User: The target is a tail protein from a viral metagenome.

Target sequence: MRAQITHRMEKVGPETVAILDDVTSGTFTFRKSGWLRAIEWESSNYASAATFTIAIADADGFTLYTSGALAHDSSGYIADVNRIIVDEEHTVTVTTGDPGVGGASINVTLLMER

Starting minibinder: WEERLSRVDASKMSKVQKYLLFKLMRMIMRARQAAQQGDQQGEEEEEEGEMLLMQLLQQVAEEQQQ

Computed backbone of the complex, before any changes:
Amino acid sequence: MRAQITHRMEKVGPETVAILDDVTSGTFTFRKSGWLRAIEWESSNYASAATFTIAIADADGFTLYTSGALAHDSSGYIADVNRIIVDEEHTVTVTTGDPGVGGASINVTLLMER
Amino acid sequence: WEERLSRVDASKMSKVQKYLLFKLMRMIMRARQAAQQGDQQGEEEEEEGEMLLMQLLQQVAEEQQQ
């Protein structure tokens, strides 16, 4: 065990995910290992009444985390995500369904501990 | 970590926990092989993988004691 490892809270993002009219989801990728503790999010007021979800998959496409339904025109903090992230590329997918005219803009920040 | 692994009930682990367990074990084994060949990056990866595996097993053990 390395005695020199210090516990630090680090952020991935904020990343803005733009989801256009007639598009159902958007993604971004990250590569940072550690313990994913929480997710901060903020959604624009998009035209559709649909909720959205945030999911995280590893490099092999395995879904490590999927949120519950999140309300648009709001912001939030998802505590206790608590997923181990290894050092490889991960994909975050924000799924709104079709957001309608004007599209959607979802900001996502991942809170990681090392 | 082998000792801590022996203390968790594998049948009670979630699908994600099992997946991460095997993924970390594979990464540690690969890193260990590279370290045996003198690769300093392999040594660092082995140490990181073992730490993450210890943290996973601690989380699993805590959840099983609820």
């Amino acid at each position: 065990m390395r005695a020199q490892i210090t516990h630090r809270m680090e952020k991935v993002g904020p990343e803005t995910v733009a989801i256009l009219d007639d598009v159902t989801s958007g993604t971004f990728t990250f590569r940072k290992s550690g313990w994913l503790r929480a997710i901060e999010w903020e959604s624009s007021n998009y035209a559709s009444a649909a909720t959205f979800t945030i999911a995280i998959a590893d490099a092999d496409g395995f879904t490590l985390y999927t949120s519950g339904a999140l309300a648009h025109d709001s912001s939030g903090y998802i505590a206790d995500v608590n997923r181990i992230i290894v050092d490889e590329e991960h994909t975050v997918t924000v799924t709104t369904g079709d957001p309608g005219v004007g599209g959607a803009s979802i900001n996502v920040t991942l809170l990681m501990e090392r | 970590w082998e000792e801590r692994l022996s203390r968790v009930d594998a049948s009670k682990m979630s699908k994600v926990q099992k997946y991460l367990l095997f993924k970390l074990m594979r990464m540690i084994m690969r890193a260990r092989q590279a370290a045996q060949q003198g690769d300093q990056q392999g040594e660092e990866e082995e140490e990181e993988g073992e730490m993450l595996l210890m943290q996973l097993l601690q989380q699993v053990a805590e959840e099983q004691q609820q």

Advisor: Every structure and outcome here reflects a prediction model's reading of the interface, with nothing measured in a lab.

User: The first step changes the binder's second helix: Y to W at position 19, K to L at 23 and L to F at 24. What happens?

Advisor: Together they are expected to reduce affinity. In the starting design, our reference, Y19 hydrogen-bonds to target D58, K23 forms salt bridges with target D58, D60 and E88, and L24 rests on target V86. The variant has no reliable pose. Losing the charge may matter, but no mutation is isolated.

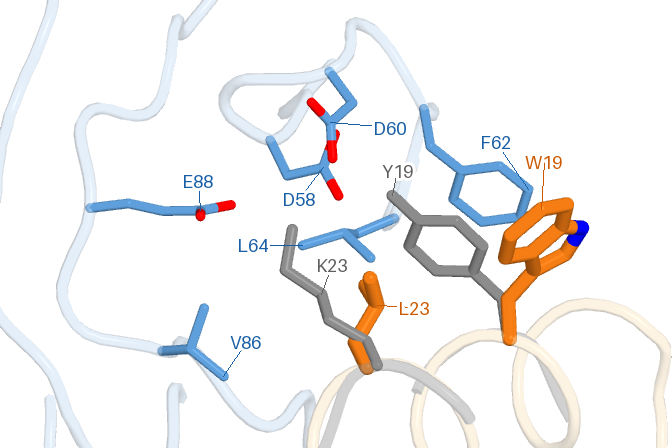
Y to W at 19 and K to L at 23, overlaid on the reference pose near target D58, D60 and E88, with old side chains gray, new ones orange and target residues blue. Only one of the repeated predictions is pictured each time, with dashes for its possible hydrogen bonds; the text goes by what most predictions agree on, which may be fewer bonds.

User: What about E to F at position 48, in the third helix?

Advisor: This is predicted to be deleterious. E48 hydrogen-bonds to target S33 and pairs with target R114. Phenylalanine can do neither, and its bulky ring may fit poorly at this polar site, though the pose is too uncertain to tell.

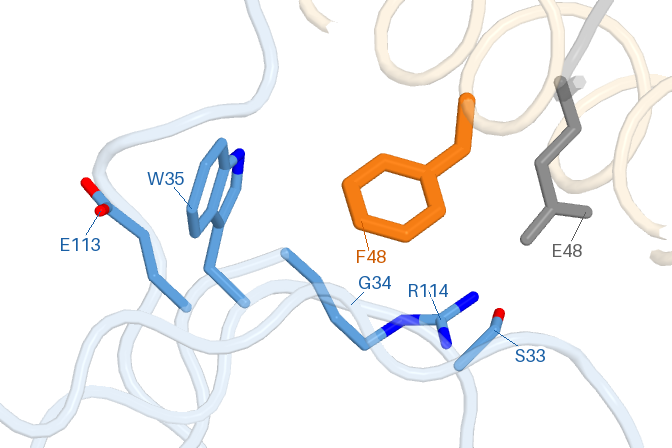
E to F at 48, near target S33 and R114.

User: And L to M at position 20, K to H at 23 and E to Y at 47?

Advisor: The combination is expected to reduce affinity, with no dependable pose. L20 touches target L64 in the reference, while E47 has no lasting partner. Histidine is shorter than lysine and mostly uncharged, so it plausibly serves the target's acidic cluster less well.

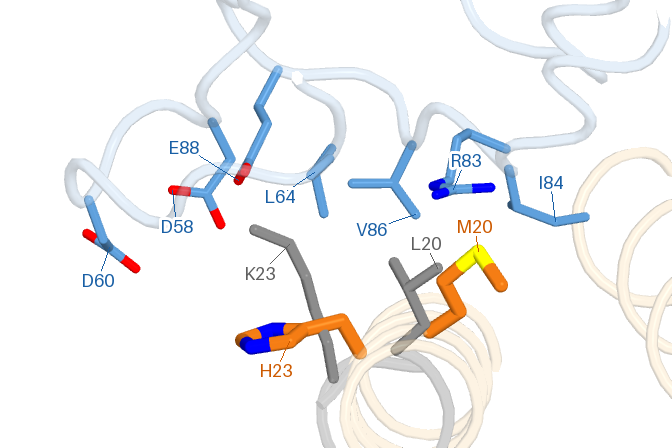
K to H at 23 and L to M at 20, near target D58, D60, E88 and L64.

User: What does G to Y at position 49 do?

Advisor: It is predicted to be beneficial and becomes the reference. Neither residue holds a steady target contact here, although binder Q55 gains a hydrogen bond to target W35 and K23 loses its packing on target V86. Replacing a flexible glycine may stabilize the third helix.

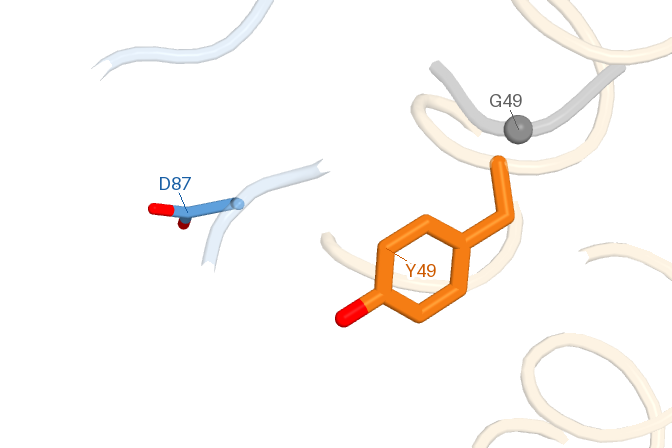
G to Y at 49, near target D87.

User: How about E to M at position 48?

Advisor: The change is predicted to be neutral, so the reference stands. Here E48 hydrogen-bonds to target S33 but also lies near the like-charged D87. Methionine only grazes S33, so a lost bond and relieved repulsion may cancel out.

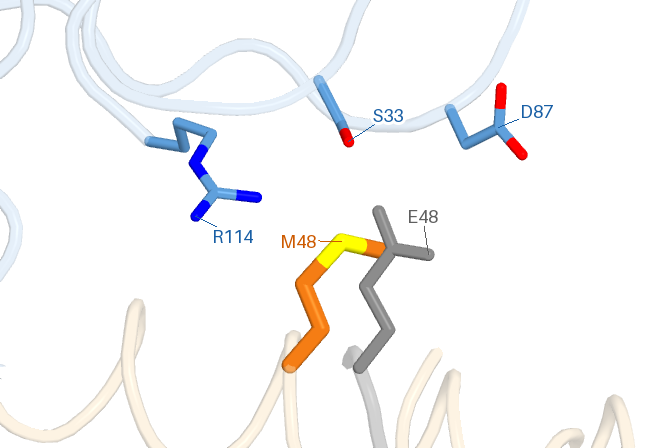
E to M at 48, near target S33, D87 and R114.

User: Take L to R at position 20, E to Q at 48 and Q to M at 59.

Advisor: These are expected to reduce affinity sharply. In the reference, the positions meet target L64, S33 and W35, respectively, while the variant cannot be placed with confidence. A positive charge beside the hydrophobic L64 is a possible cause.

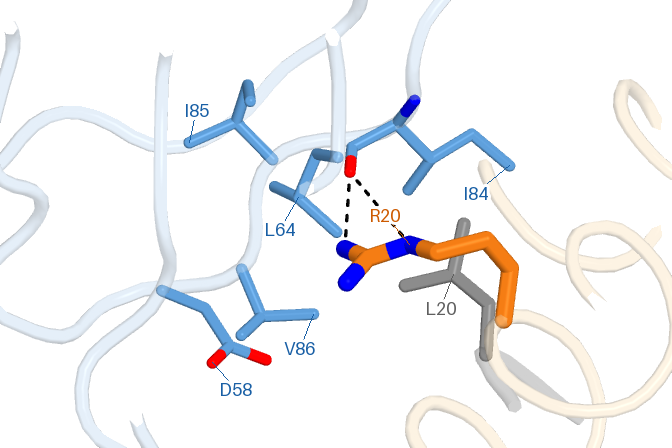
L to R at 20, near target L64 and I84.

User: What of E to R at position 2, K to L at 23 and Q to E at 59?

Advisor: The set is predicted to be deleterious, and its pose is uncertain. E2, in the first helix, has no steady target contact. Leucine cannot keep K23's salt bridges, and glutamate puts a charge where Q59 lies against target W35. Either could contribute.

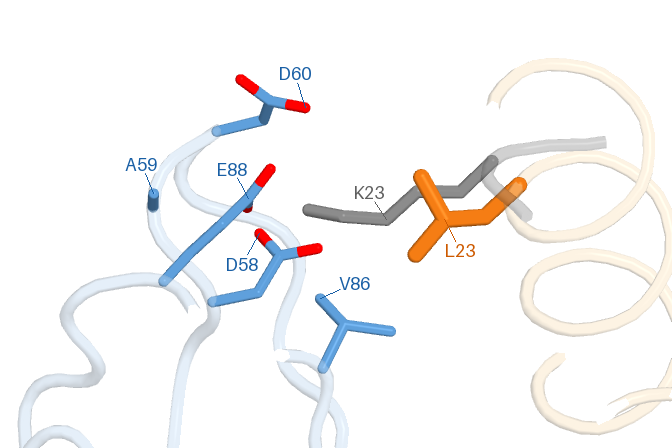
K to L at 23, near target D58, D60 and E88.

User: And R to K at position 26?

Advisor: Affinity is expected to stay about the same, and the reference is unchanged. R26, in the second helix, only brushes target D60, and lysine finds no regular partner. The swap keeps the charge and seems to give up little.

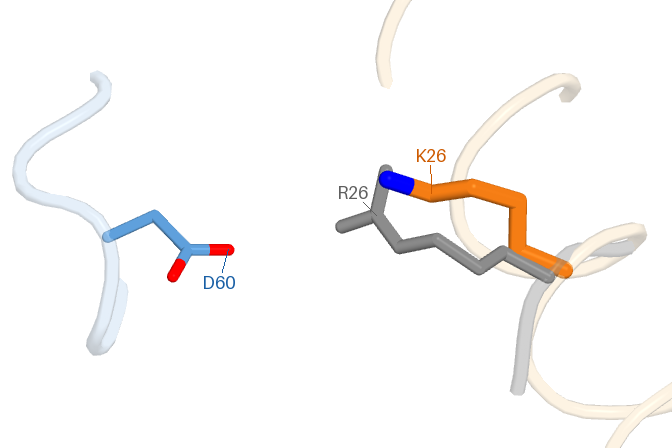
R to K at 26, near target D60.

User: What about K to N at position 23?

Advisor: This is predicted to be strongly deleterious, leaving no reliable pose. Lysine's long, positive side chain reaches the target carboxylates of D58, D60 and E88. Asparagine is short and neutral, so polarity alone appears insufficient.

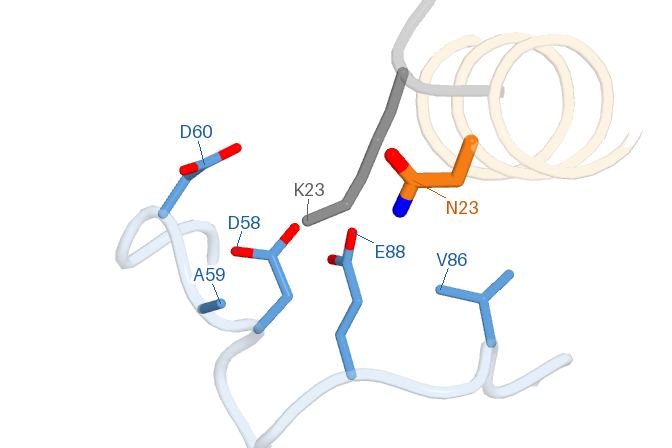
K to N at 23, near target D58, D60 and E88.

User: And K to A at position 23?

Advisor: It is expected to reduce affinity greatly, again without a trustworthy pose. Alanine offers nothing to the same acidic cluster. Both single mutations suggest that K23's salt bridges anchor the binder.

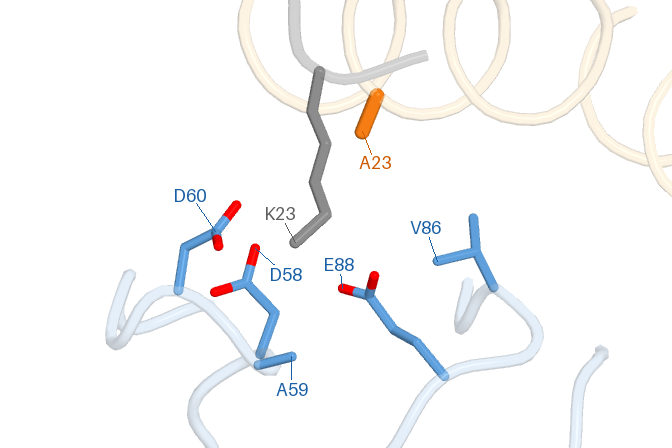
K to A at 23, near target D58, D60 and E88.

User: What happens with L to F at position 52?

Advisor: This is expected to enhance affinity and is carried forward. L52, in the third helix, contacts target I84 and V86. Phenylalanine keeps I84 and trades V86 for S33 and G34. Its flat ring may cover the surface that the target's glycine leaves open, apparently outweighing K23's lost salt bridge to target D60.

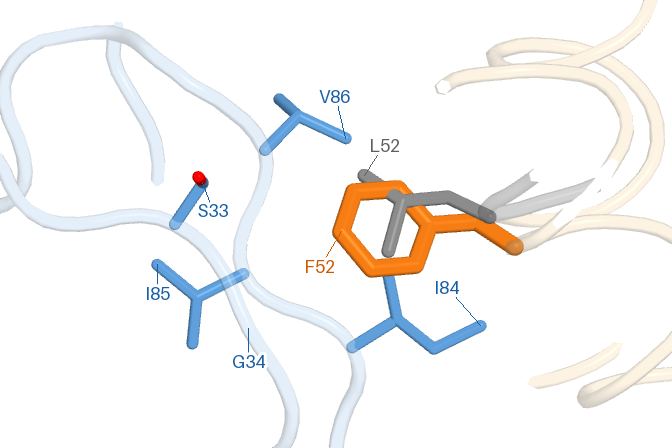
L to F at 52, near target S33, G34, I84 and V86.

User: How do L to I at position 20 and F to N at 52 fare?

Advisor: The pair is predicted to be highly deleterious. I20 still touches target L64, but N52 keeps only target I84, giving up S33 and G34. Binder L56 also loses I84. The smaller, polar residue at 52 is the likelier cause, though it is not isolated.

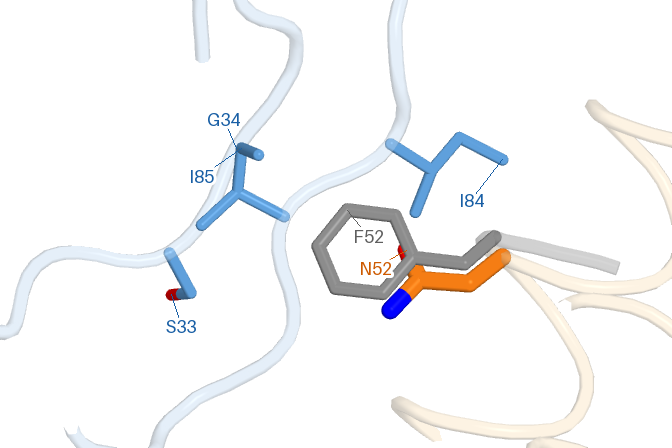
F to N at 52, near target S33, G34 and I84.

User: Consider L to Q at position 20, D to S at 39 and Q to M at 59.

Advisor: Together they are expected to enhance affinity, giving a new reference. Q20 exchanges packing on target L64 for a hydrogen bond to the backbone of target I84. M59 gives up glutamine's bond to the target N82 backbone but packs against W35 and N82. Loop position 39 stays out of contact. Binder V16 gains target F62 and R83, and K23 regains D60. The credit cannot be divided among the mutations.

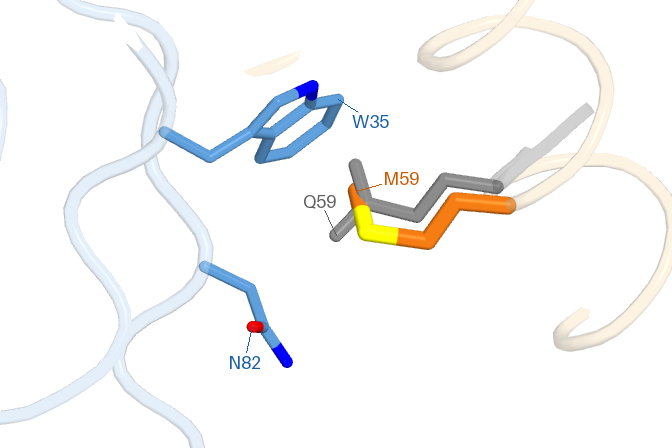
Q to M at 59, near target W35 and N82.

User: What about L to F at position 24, Y to F at 49 and Q to F at 55?

Advisor: They are expected to reduce affinity substantially. F24 adds target V86 to its I84 contact. F49 stays on V86 but loses the hydrogen bond that Y49 now makes to the target D87 backbone. F55 leaves target W35, Q55's hydrogen-bond partner, for Q4, I5 and I84. The added packing seemingly cannot replace those bonds.

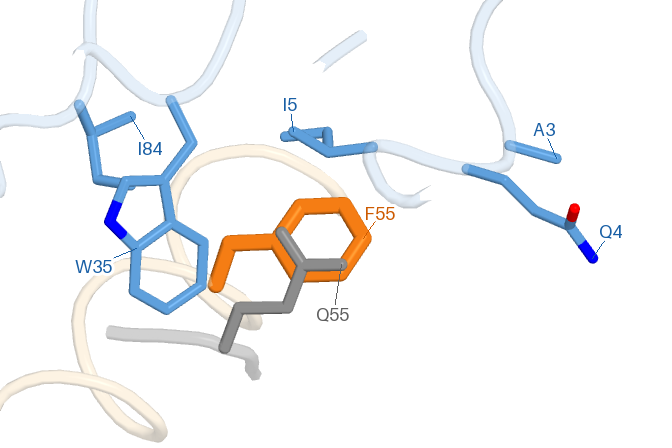
Q to F at 55, near target Q4, I5, W35 and I84.

User: And Q to K at position 20?

Advisor: This is predicted to be severely deleterious, with no dependable pose. Glutamine's neutral amide bonds to the target I84 backbone. Lysine would bring a positive charge beside the target's hydrophobic L64 and I84, which may also explain the earlier arginine result.

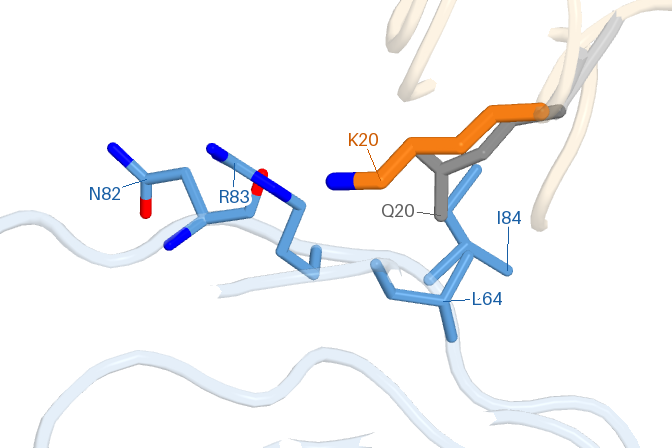
Q to K at 20, overlaid on the reference pose near target L64, R83 and I84.

User: What do K to M at position 15 and L to S at 24 do?

Advisor: These second-helix mutations are expected to reduce affinity. K15 lies against target F62 and L24 against target I84, whereas their replacements make only glancing contact. Looser packing at either site could be responsible.

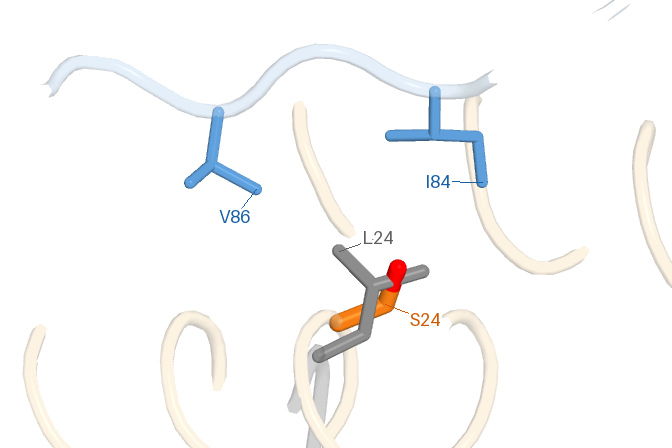
L to S at 24, near target I84 and V86.

User: How about E to R at position 2 and E to R at 48?

Advisor: The pair is predicted to be beneficial and becomes the reference. Position 2 remains out of contact. R48 keeps the hydrogen bond to target S33 and adds one to its backbone, but replaces E48's salt bridge to target R114 with like-charge proximity. The backbone bond may outweigh that cost, although R2 could also contribute.

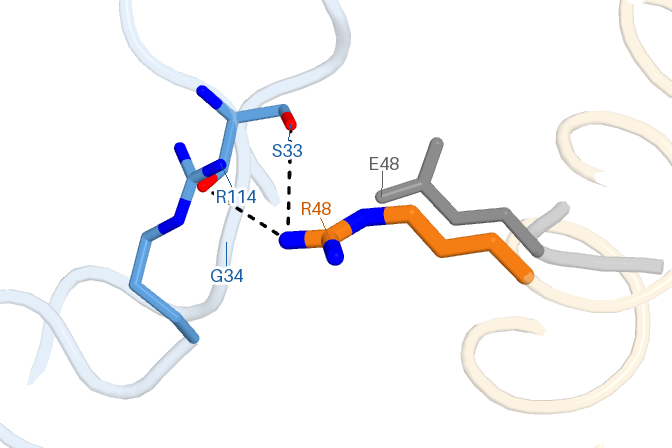
E to R at 48, near target S33, G34 and R114.

User: And E to A at position 45 with Q to I at 55?

Advisor: This is predicted to be strongly deleterious. A45, in the third helix, removes a negative charge near target D87, which would normally help. I55 packs on target W35 and I84 but cannot hydrogen-bond to W35, and binder F52 loses that tryptophan too. Both variants lacking Q55 fare poorly, suggesting its amide matters, though neither isolates it.

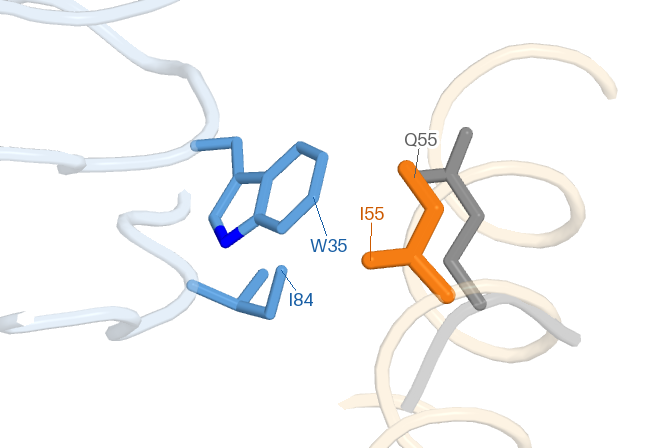
Q to I at 55, near target W35 and I84.

User: Which design is best overall?

Advisor: It is the current reference, carrying R2, Q20, S39, R48, Y49, F52 and M59. Its interface is confidently modelled, and it is expected to bind far better than the start.

Final sequence: WRERLSRVDASKMSKVQKYQLFKLMRMIMRARQAAQQGSQQGEEEEERYEMFLMQLLQMVAEEQQQ

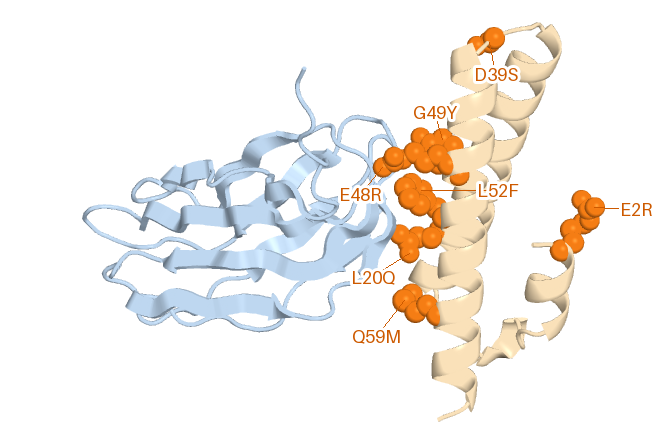
The final complex, with the target pale blue, the binder pale orange and side chains that differ from the start as orange spheres.

User: What does this target want from a binder?

Advisor: On the binder's second helix, the predictions most clearly favor lysine at 23, facing target D58, D60 and E88, with R26 also reaching D60. Position 20 suits a neutral residue, with glutamine bonding to the target I84 backbone. Binder K15, V16 and Y19 cover target F62, while the hydrophobic L24 and M27 meet I84 and V86.

On the third helix, they favor an aromatic ring at 52 over target G34, W35 and I84, with nonpolar L56 and M59 nearby. Hydrogen bonds complete the modelled interface, from R48 to target S33, Y49 to the D87 backbone and Q55 to W35.

They argue against removing the charge at 23, adding a positive charge at 20 or placing phenylalanine at 48. More tentatively, since these mutations come in combinations, they disfavor small polar residues at 24 and 52 and hydrophobic replacements for Q55.